Reading a Designed Interface: Lecture Notes on a Minibinder Against RteC

The target is RteC, a protein from Bacteroidales, and the chain used here may be only one domain of it. RteC is best known as a regulator of mobile DNA elements that spread antibiotic resistance. The binder is a 75-residue minibinder: two helices followed by two strands.

Target sequence: MFLQKTLAIINAELNLLDLRIKHPEPFQQQKERTSISPLYLTTETYLVEIMEIVSGLFLSKRIVTHTGAESPLTEIGRAFEHLFNIKLGDIHKKHESVISRKPSKVTEFLDTLRKAITKESKNKGYL

Starting binder sequence: GKSKKKKIKKEIFKKFKKLAKKIAQYYGGDDSDEAISRMESFLNNPDDDDDSIAFILLDSDGNVAFSISLALDDD

Co-folded model of the target and the binder:
Amino acid sequence: MFLQKTLAIINAELNLLDLRIKHPEPFQQQKERTSISPLYLTTETYLVEIMEIVSGLFLSKRIVTHTGAESPLTEIGRAFEHLFNIKLGDIHKKHESVISRKPSKVTEFLDTLRKAITKESKNKGYL
Amino acid sequence: GKSKKKKIKKEIFKKFKKLAKKIAQYYGGDDSDEAISRMESFLNNPDDDDDSIAFILLDSDGNVAFSISLALDDD
């Protein structure tokens, strides 16, 4: 874990926030122009949960580029960064971190999603 | 060592708490306590393979006022 890097990022964000408070016009205009995806993750979401999905899609071999070739892992990851307005960092390292987890955790979020779908199906009388 | 890591984690938590509360005050949201609790849990009892975490904070209208992702391997 790169604790010093994390502290530097938080300090930089504090400095940017202070500038935004003092000079709101430039930051307000920029914010309005950059709203590309309307979707965000809740504060309860861990990035490893998103990486489980990215890794699963990659390993399924069902995601292709415009040419029909299998998509690289990084392209799938960067698409999810765009979709949820997040930064995953080194996607290859995060993929390795996902698949090397304890057996009880390697698909923990995917299992949560499976259970949520099953519960809804049951609640509506299809199961 | 351990003492240095513990000291840095305390500083990270202190600064993050300050950041989350300032964002909530400036934008009028009320979700900073949840974000602070998640960061505290992450720093004190991390999942053995997790080195990243993400947050959003909402304004009073429910729009995203702030987002940050801390992916510690994004060199």

The site on the target has two characters. One face of its first helix is greasy, with L3, L7, I10, L14 and L17 in a row and the charged residues E13, D18 and R20 around them. Beside it runs a loop, Y40 to Y46, that offers exposed backbone, aromatic rings and the acidic E44. Lysines K87, K93, K94 and K105 add positive charge nearby. A binder therefore has to be greasy in one place and polar in another.

Structures and outcomes here are all computed, not measured: each effect on binding is a call based on how a structure prediction model scored the interface. Whether any of these designs really binds is unknown. Each variant is compared with the current lead, which at first is the starting design. The model does not settle on a trustworthy placement for that design, so its contacts cannot be read.

Note on V64N: predicted binding stays put, and the starting design remains the current lead. V64 sits in the loop between the binder's two strands, and the mutation trades a greasy side chain for a polar one. Neither version is placed reliably, so no contact explains the result.

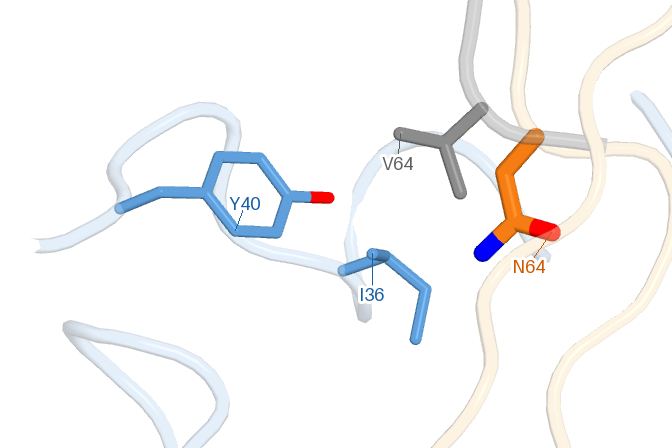
V64N in close-up, with the old side chain gray, the new one orange and target residues I36 and Y40 blue. In every panel, a dashed line is a polar contact in that particular model; the text follows the consensus of the predictions, so the two can differ.

With the current lead as the baseline, D31L is predicted to lower affinity for the target, so the lead is unchanged. D31 lies in the loop joining the binder's helices. Leucine removes a negative charge and adds a greasy side chain, which may suit an exposed loop poorly, but again there are no dependable contacts to test that idea.

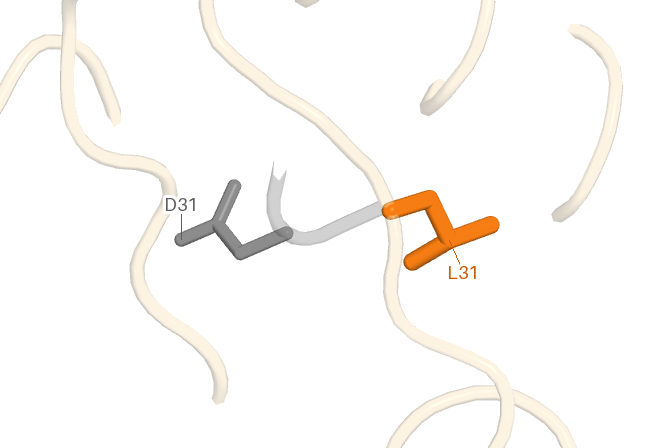
D31L in close-up, the old binder laid onto the new pose; no target residue is close enough to be drawn.

If the binder takes on Y26W + D51Y, its engagement with the target will likely be impaired, and the lead stays as it is. Y26 is near the end of the binder's first helix, and D51 ends an acidic run before the first strand. Both mutations bring in large aromatic rings. The contacts are unresolved before and after, so the loss cannot be assigned to either one.

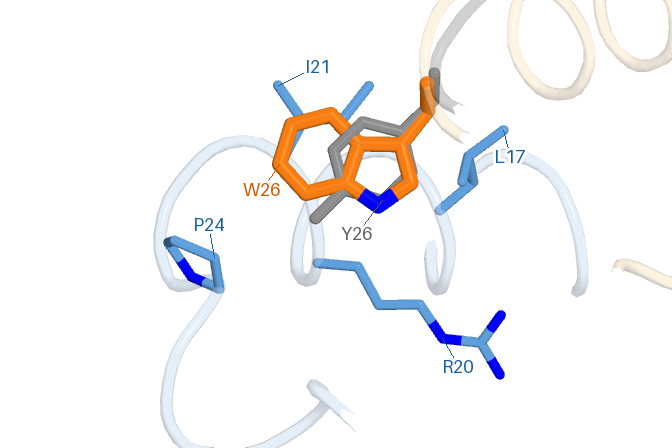
Y26W in close-up, the old binder laid onto the new pose, with target residues L17, R20, I21 and P24.

The affinity of the E11W + F55N variant, set against the current lead, is predicted to come out behind, and the variant is dropped. E11 is on the first helix and F55 on the first strand. One mutation adds a bulky ring, while the other replaces a ring with a small polar group. Losing the phenylalanine may cost greasy surface, but the model gives no reliable contacts to confirm it.

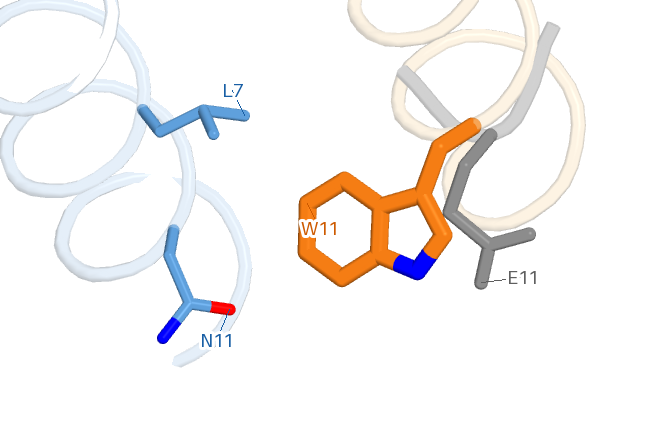
E11W in close-up, the old binder laid onto the new pose, with target residues L7 and N11.

Annotation for D48N: affinity-neutral, by prediction, with the lead unchanged. D48 is in the middle of the acidic loop, and asparagine keeps roughly its size while removing the charge. In the variant's model N48 holds no lasting contact with the target, which fits a mutation that changes little.

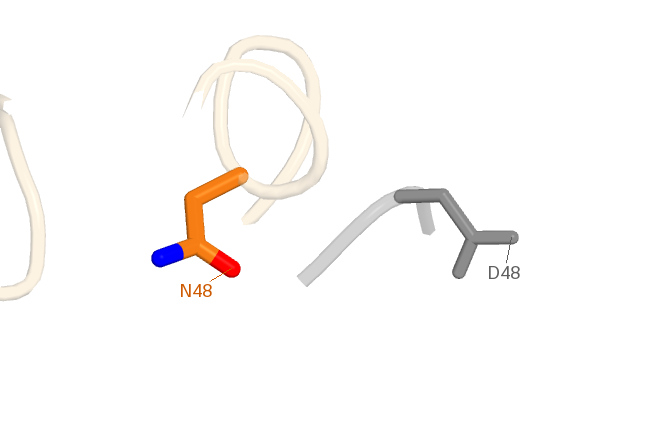
D48N in close-up, the old binder laid onto the new pose; no target residue is close enough to be drawn.

Should D50Y + S67N be adopted, the target is expected to be held more tightly, and this variant becomes the current lead. Its contacts can now be read. Y50, in the loop before the first strand, rests against the target's Y46 and V48 and hydrogen-bonds to E108. N67, on the second strand, lies against Y40, and its side chain hydrogen-bonds to the backbone of N85. An aromatic ring and a polar amide plausibly suit these spots, though the two mutations are not tested apart.

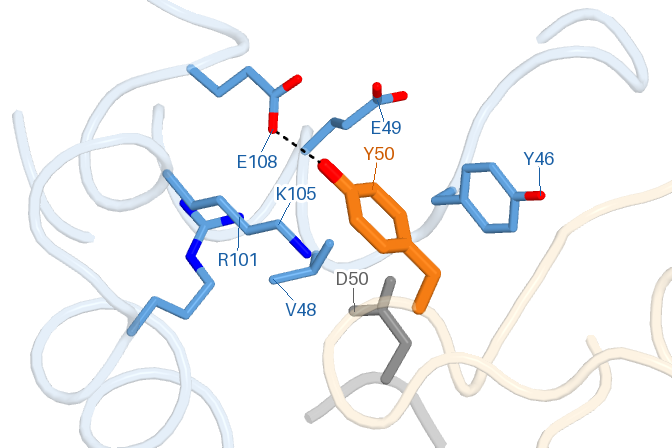
D50Y in close-up, with target residues Y46, V48, E49, R101, K105 and E108.

Note on I53K: predicted binding goes up, and the variant is the new lead. I53, on the first strand, touches only the target's Y46. K53 keeps that neighbor, adds T43, and hydrogen-bonds through its side chain to the backbone of T43 and E44. Nearby, the binder's R38 gains a salt bridge with E44, while D47 loses one with K105. A long, polar side chain probably uses this exposed backbone better than a greasy one can.

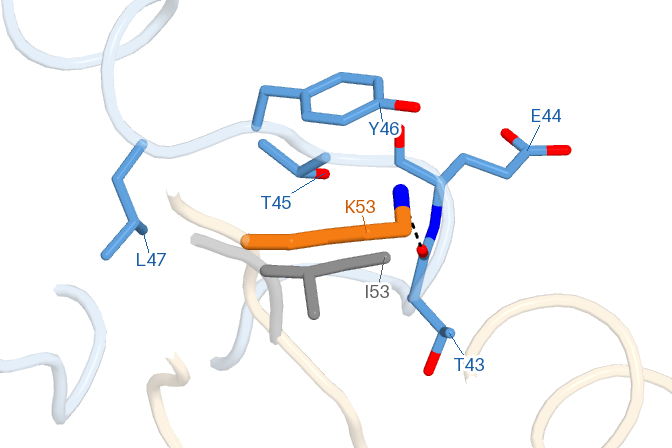
I53K in close-up, with target residues T43, E44, T45, Y46 and L47.

With the current lead as the baseline, D47M is predicted to lower affinity for the target by a wide margin, so the lead holds. D47 opens the acidic loop and has only a slight contact with the target's K105. In the variant, the model no longer places this residue with confidence. Methionine has no charge to offer a lysine, which may matter, but so faint a contact hardly accounts for so large a drop.

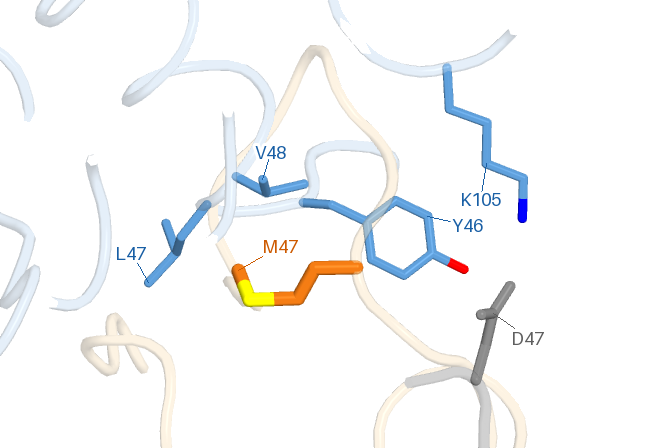
D47M in close-up, the variant laid onto the earlier design's pose, with target residues Y46, L47, V48 and K105.

If the binder takes on K53N, its engagement with the target will likely be badly impaired, and the lead keeps K53. Asparagine still hydrogen-bonds to the backbone of the target's T43 and still meets Y46, but it loses the hydrogen bond to E44's backbone and the packing against T43. The salt bridge between the binder's R38 and E44 goes too. Asparagine is polar but short, so reach is a likely part of what lysine provides.

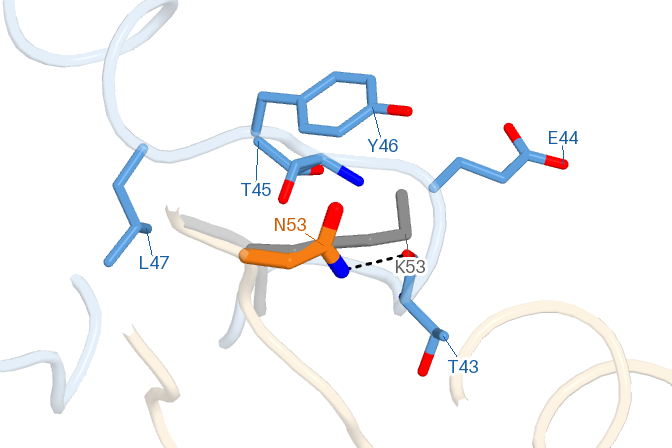
K53N in close-up, with target residues T43, E44, T45, Y46 and L47.

The affinity of the R38E + S69L variant, set against the current lead, is predicted to come out far behind, and neither mutation is kept. In the lead, R38 on the binder's second helix pairs with the target's E44, and the side chain of S69 on the second strand hydrogen-bonds to the backbone of K87. Neither contact can be seen with confidence afterwards. R38E sets acid against acid and S69L gives up a polar group, so either could contribute.

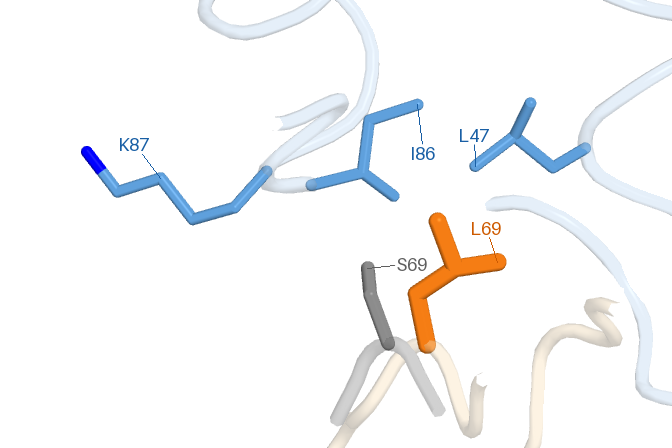
S69L in close-up, with target residues L47, I86 and K87.

Annotation for F66I + D73E: strongly affinity-reducing, by prediction, and the lead is unchanged. F66, on the second strand, lies against the target's I9 and E13, whereas I66 only grazes E13 and R20. D73, near the binder's end, goes from a firm contact with F2 to a faint one. Some first-helix residues gain contact with L17, but others lose L7 and I10. The smaller, non-aromatic isoleucine probably covers less of the target, though D73E may share the blame.

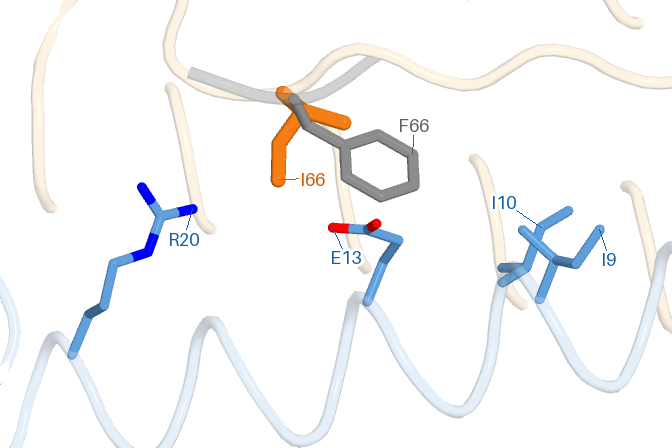
F66I in close-up, with target residues I9, I10, E13 and R20.

Should A65I + L70Y be adopted, the target is expected to be held more weakly, so the lead stands. Both positions are on the second strand. I65 makes only marginal contact, as A65 did. Y70 actually gains neighbors, touching the target's F2, I9 and K87 and hydrogen-bonding to T6. Yet the binder's K15 loses L7, L14 and its hydrogen bond to N11. Bulkier side chains may disturb the fit elsewhere, and local gains do not guarantee a better whole.

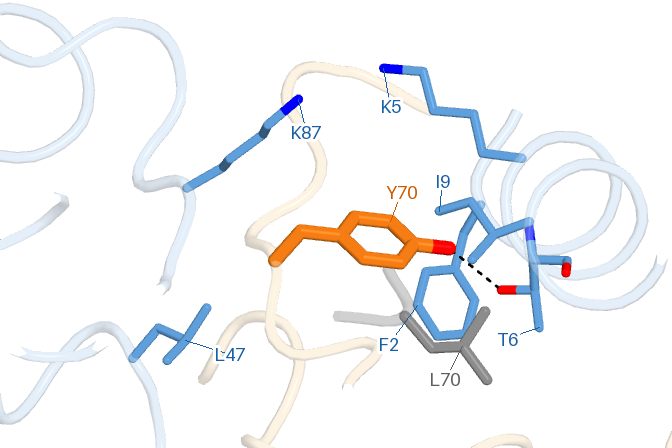
L70Y in close-up, the old binder laid onto the new pose, with target residues F2, K5, T6, I9, L47 and K87.

Note on K15S + A71I: predicted binding stays put, and the lead is retained. K15, on the first helix, touches the target's L7 and L14 and hydrogen-bonds to N11. S15 keeps the hydrogen bond but meets I10 instead. On the second strand, I71 stays against F2, just as A71 did. The contacts shift without a clear net change, which agrees with the even result.

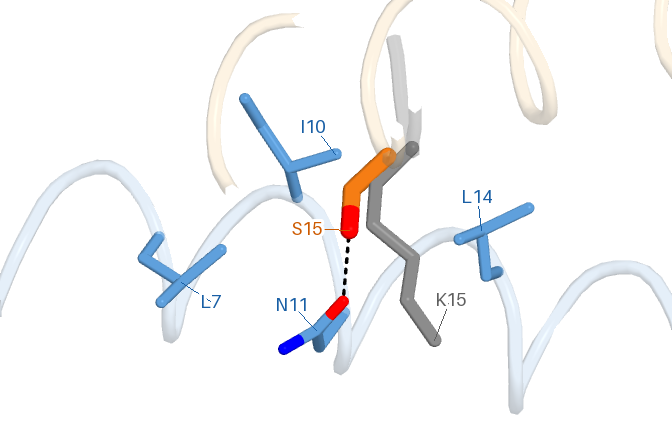
K15S in close-up, with target residues L7, I10, N11 and L14.

With the current lead as the baseline, A54V + A71I is predicted to raise affinity for the target, and the variant becomes the lead. V54, on the first strand, keeps its backbone pairing with the target's T45 and its contact with L41, and adds packing on T45 and L47. I71 keeps F2 and also reaches L47. More greasy surface around L47 is a reasonable explanation, but the credit cannot be divided.

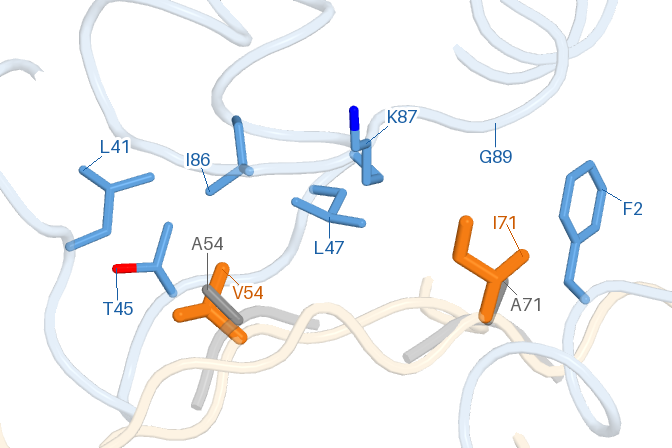
A54V and A71I in close-up, with target residues F2, L41, T45, L47, I86, K87 and G89.

If the binder takes on E11Q + R38K, its engagement with the target will likely be enhanced, and both mutations are carried forward. Q11 still rests on the target's L7, now without a charge. K38 keeps the salt bridge with E44 and the contact with T43, as expected when one positive side chain replaces another. The contacts barely change, so they do not explain the gain.

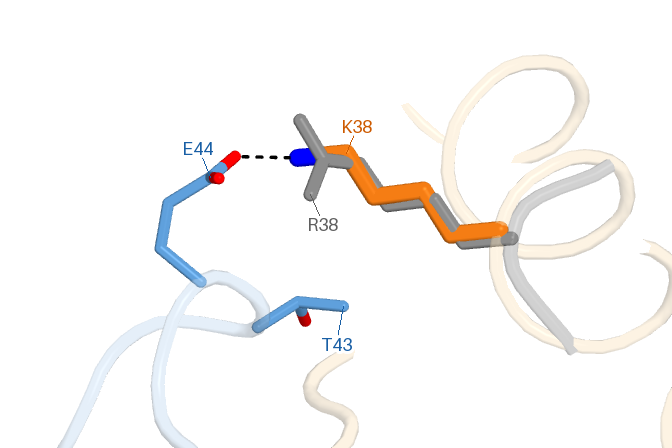
R38K in close-up, with target residues T43 and E44.

The affinity of the E34M + S69K variant, set against the current lead, is predicted to come out far behind, and the lead is kept. E34, on the second helix, sits near the target's E44, so removing its charge might seem helpful. S69 still hydrogen-bonds to the backbone of K87 in the lead, and S69K puts a positive charge beside that lysine, a plausible source of repulsion. The model is not sure of either new side chain's position, and the effects are not separated.

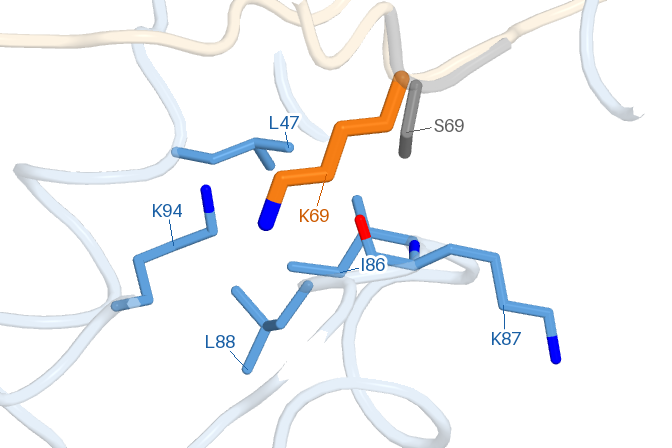
S69K in close-up, the variant laid onto the earlier design's pose, with target residues L47, I86, K87, L88 and K94.

Annotation for L19I + S52G: affinity-enhancing, by prediction, and this is the new lead. On the first helix, I19 stays against the target's I10 and L14 and exchanges E13 for L17, a more fitting neighbor for a greasy side chain. On the first strand, G52 gives up S52's hydrogen bond to K94 and its packing on L47, but keeps the backbone pairing with L47. The share of each mutation is unknown.

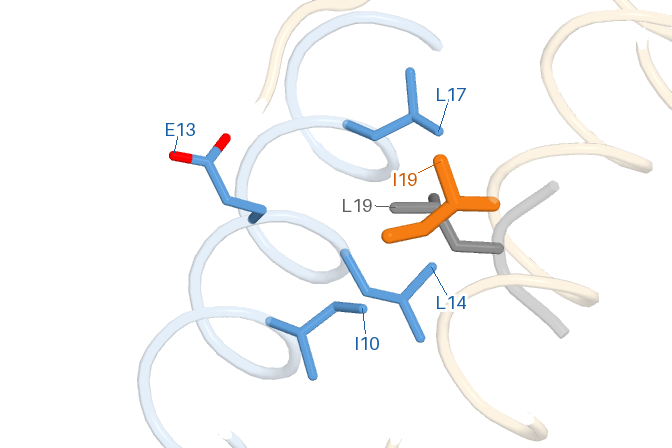
L19I in close-up, with target residues I10, E13, L14 and L17.

Should F42H + L70I be adopted, the target is expected to be held more weakly, so the lead does not change. F42, on the second helix, only brushes the target's Y46, and H42 has no lasting contact. I70 keeps L70's place against T6. Elsewhere the binder's D49 loses R101 and I68 loses E13. These small changes do not clearly explain the drop.

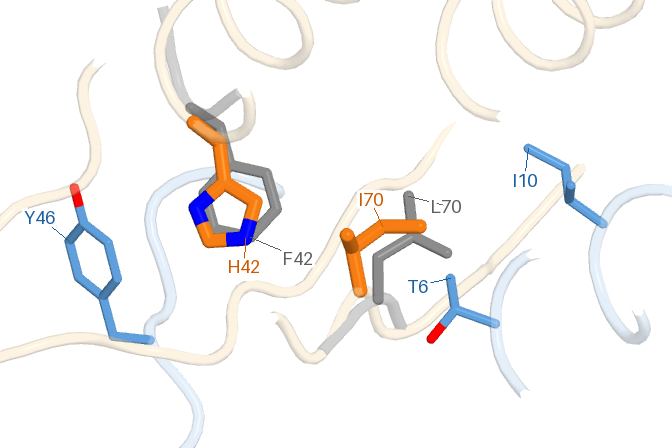
L70I and F42H in close-up, with target residues T6, I10 and Y46.

Note on Y26R + S69H: predicted binding goes down sharply, and the lead remains in place. R26 still touches the target's I21, but a charged side chain is probably a poorer partner for it than an aromatic ring. H69 keeps the hydrogen bond to K87's backbone while trading L47 for I86. The binder's Y27 also loses I21. Which mutation does more harm is left open.

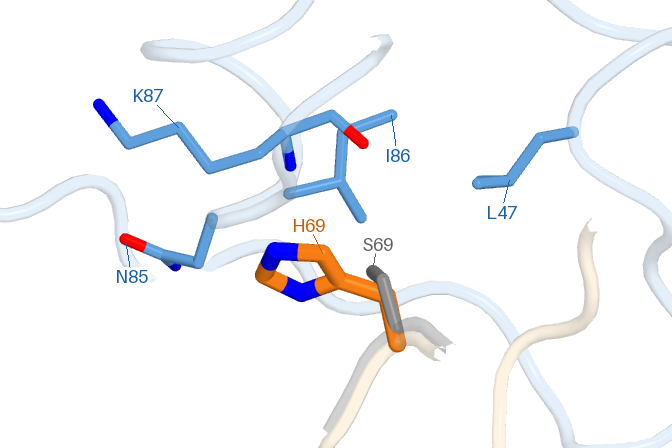
S69H in close-up, with target residues L47, N85, I86 and K87.

The overall best design is therefore the L19I + S52G variant, which also carries D50Y, S67N, I53K, A54V, A71I, E11Q and R38K. It is predicted to bind far better than the starting design, through an interface the model places with confidence.

Final binder sequence: GKSKKKKIKKQIFKKFKKIAKKIAQYYGGDDSDEAISKMESFLNNPDDDYDGKVFILLDSDGNVAFNISLILDDD

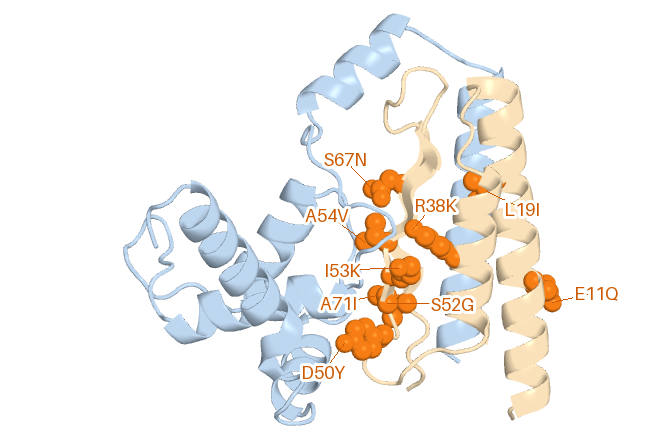
The whole final complex, target pale blue and binder pale orange, with side chains that differ from the start shown as orange spheres.

What does this target want from a binder? Along its first helix, the predictions favor a greasy stripe: binder residues I8, I12, F16, I19 and I23 cover L3, L7, I10, L14 and L17, while K22 pairs with D18 at the edge. At the target's loop, they favor a long, positive side chain at binder position 53. This is the best-supported lesson, because lysine beats isoleucine and asparagine in variants that change nothing else. Position 38 also appears to want a positive charge facing E44, since lysine sits in a winning pair and glutamate in a losing one.

On the second strand, the predictions favor keeping the small, polar S69 at the backbone of K87. Leucine, lysine and histidine all fare far worse there, though always with a second mutation. L70 also looks best left alone, with the same caution, and greasy V54 and I71 go well together near L47. In the loop before the first strand, D47 should stay, as its replacement by methionine is costly even alone, while Y50 and N67 arrive as a pair and are best kept as one.

What to avoid, then, is acid facing E44, a short side chain at position 53, and bulk or added charge at position 69. New contacts are not proof of improvement either: L70Y gains several within a variant that is still predicted to bind less well.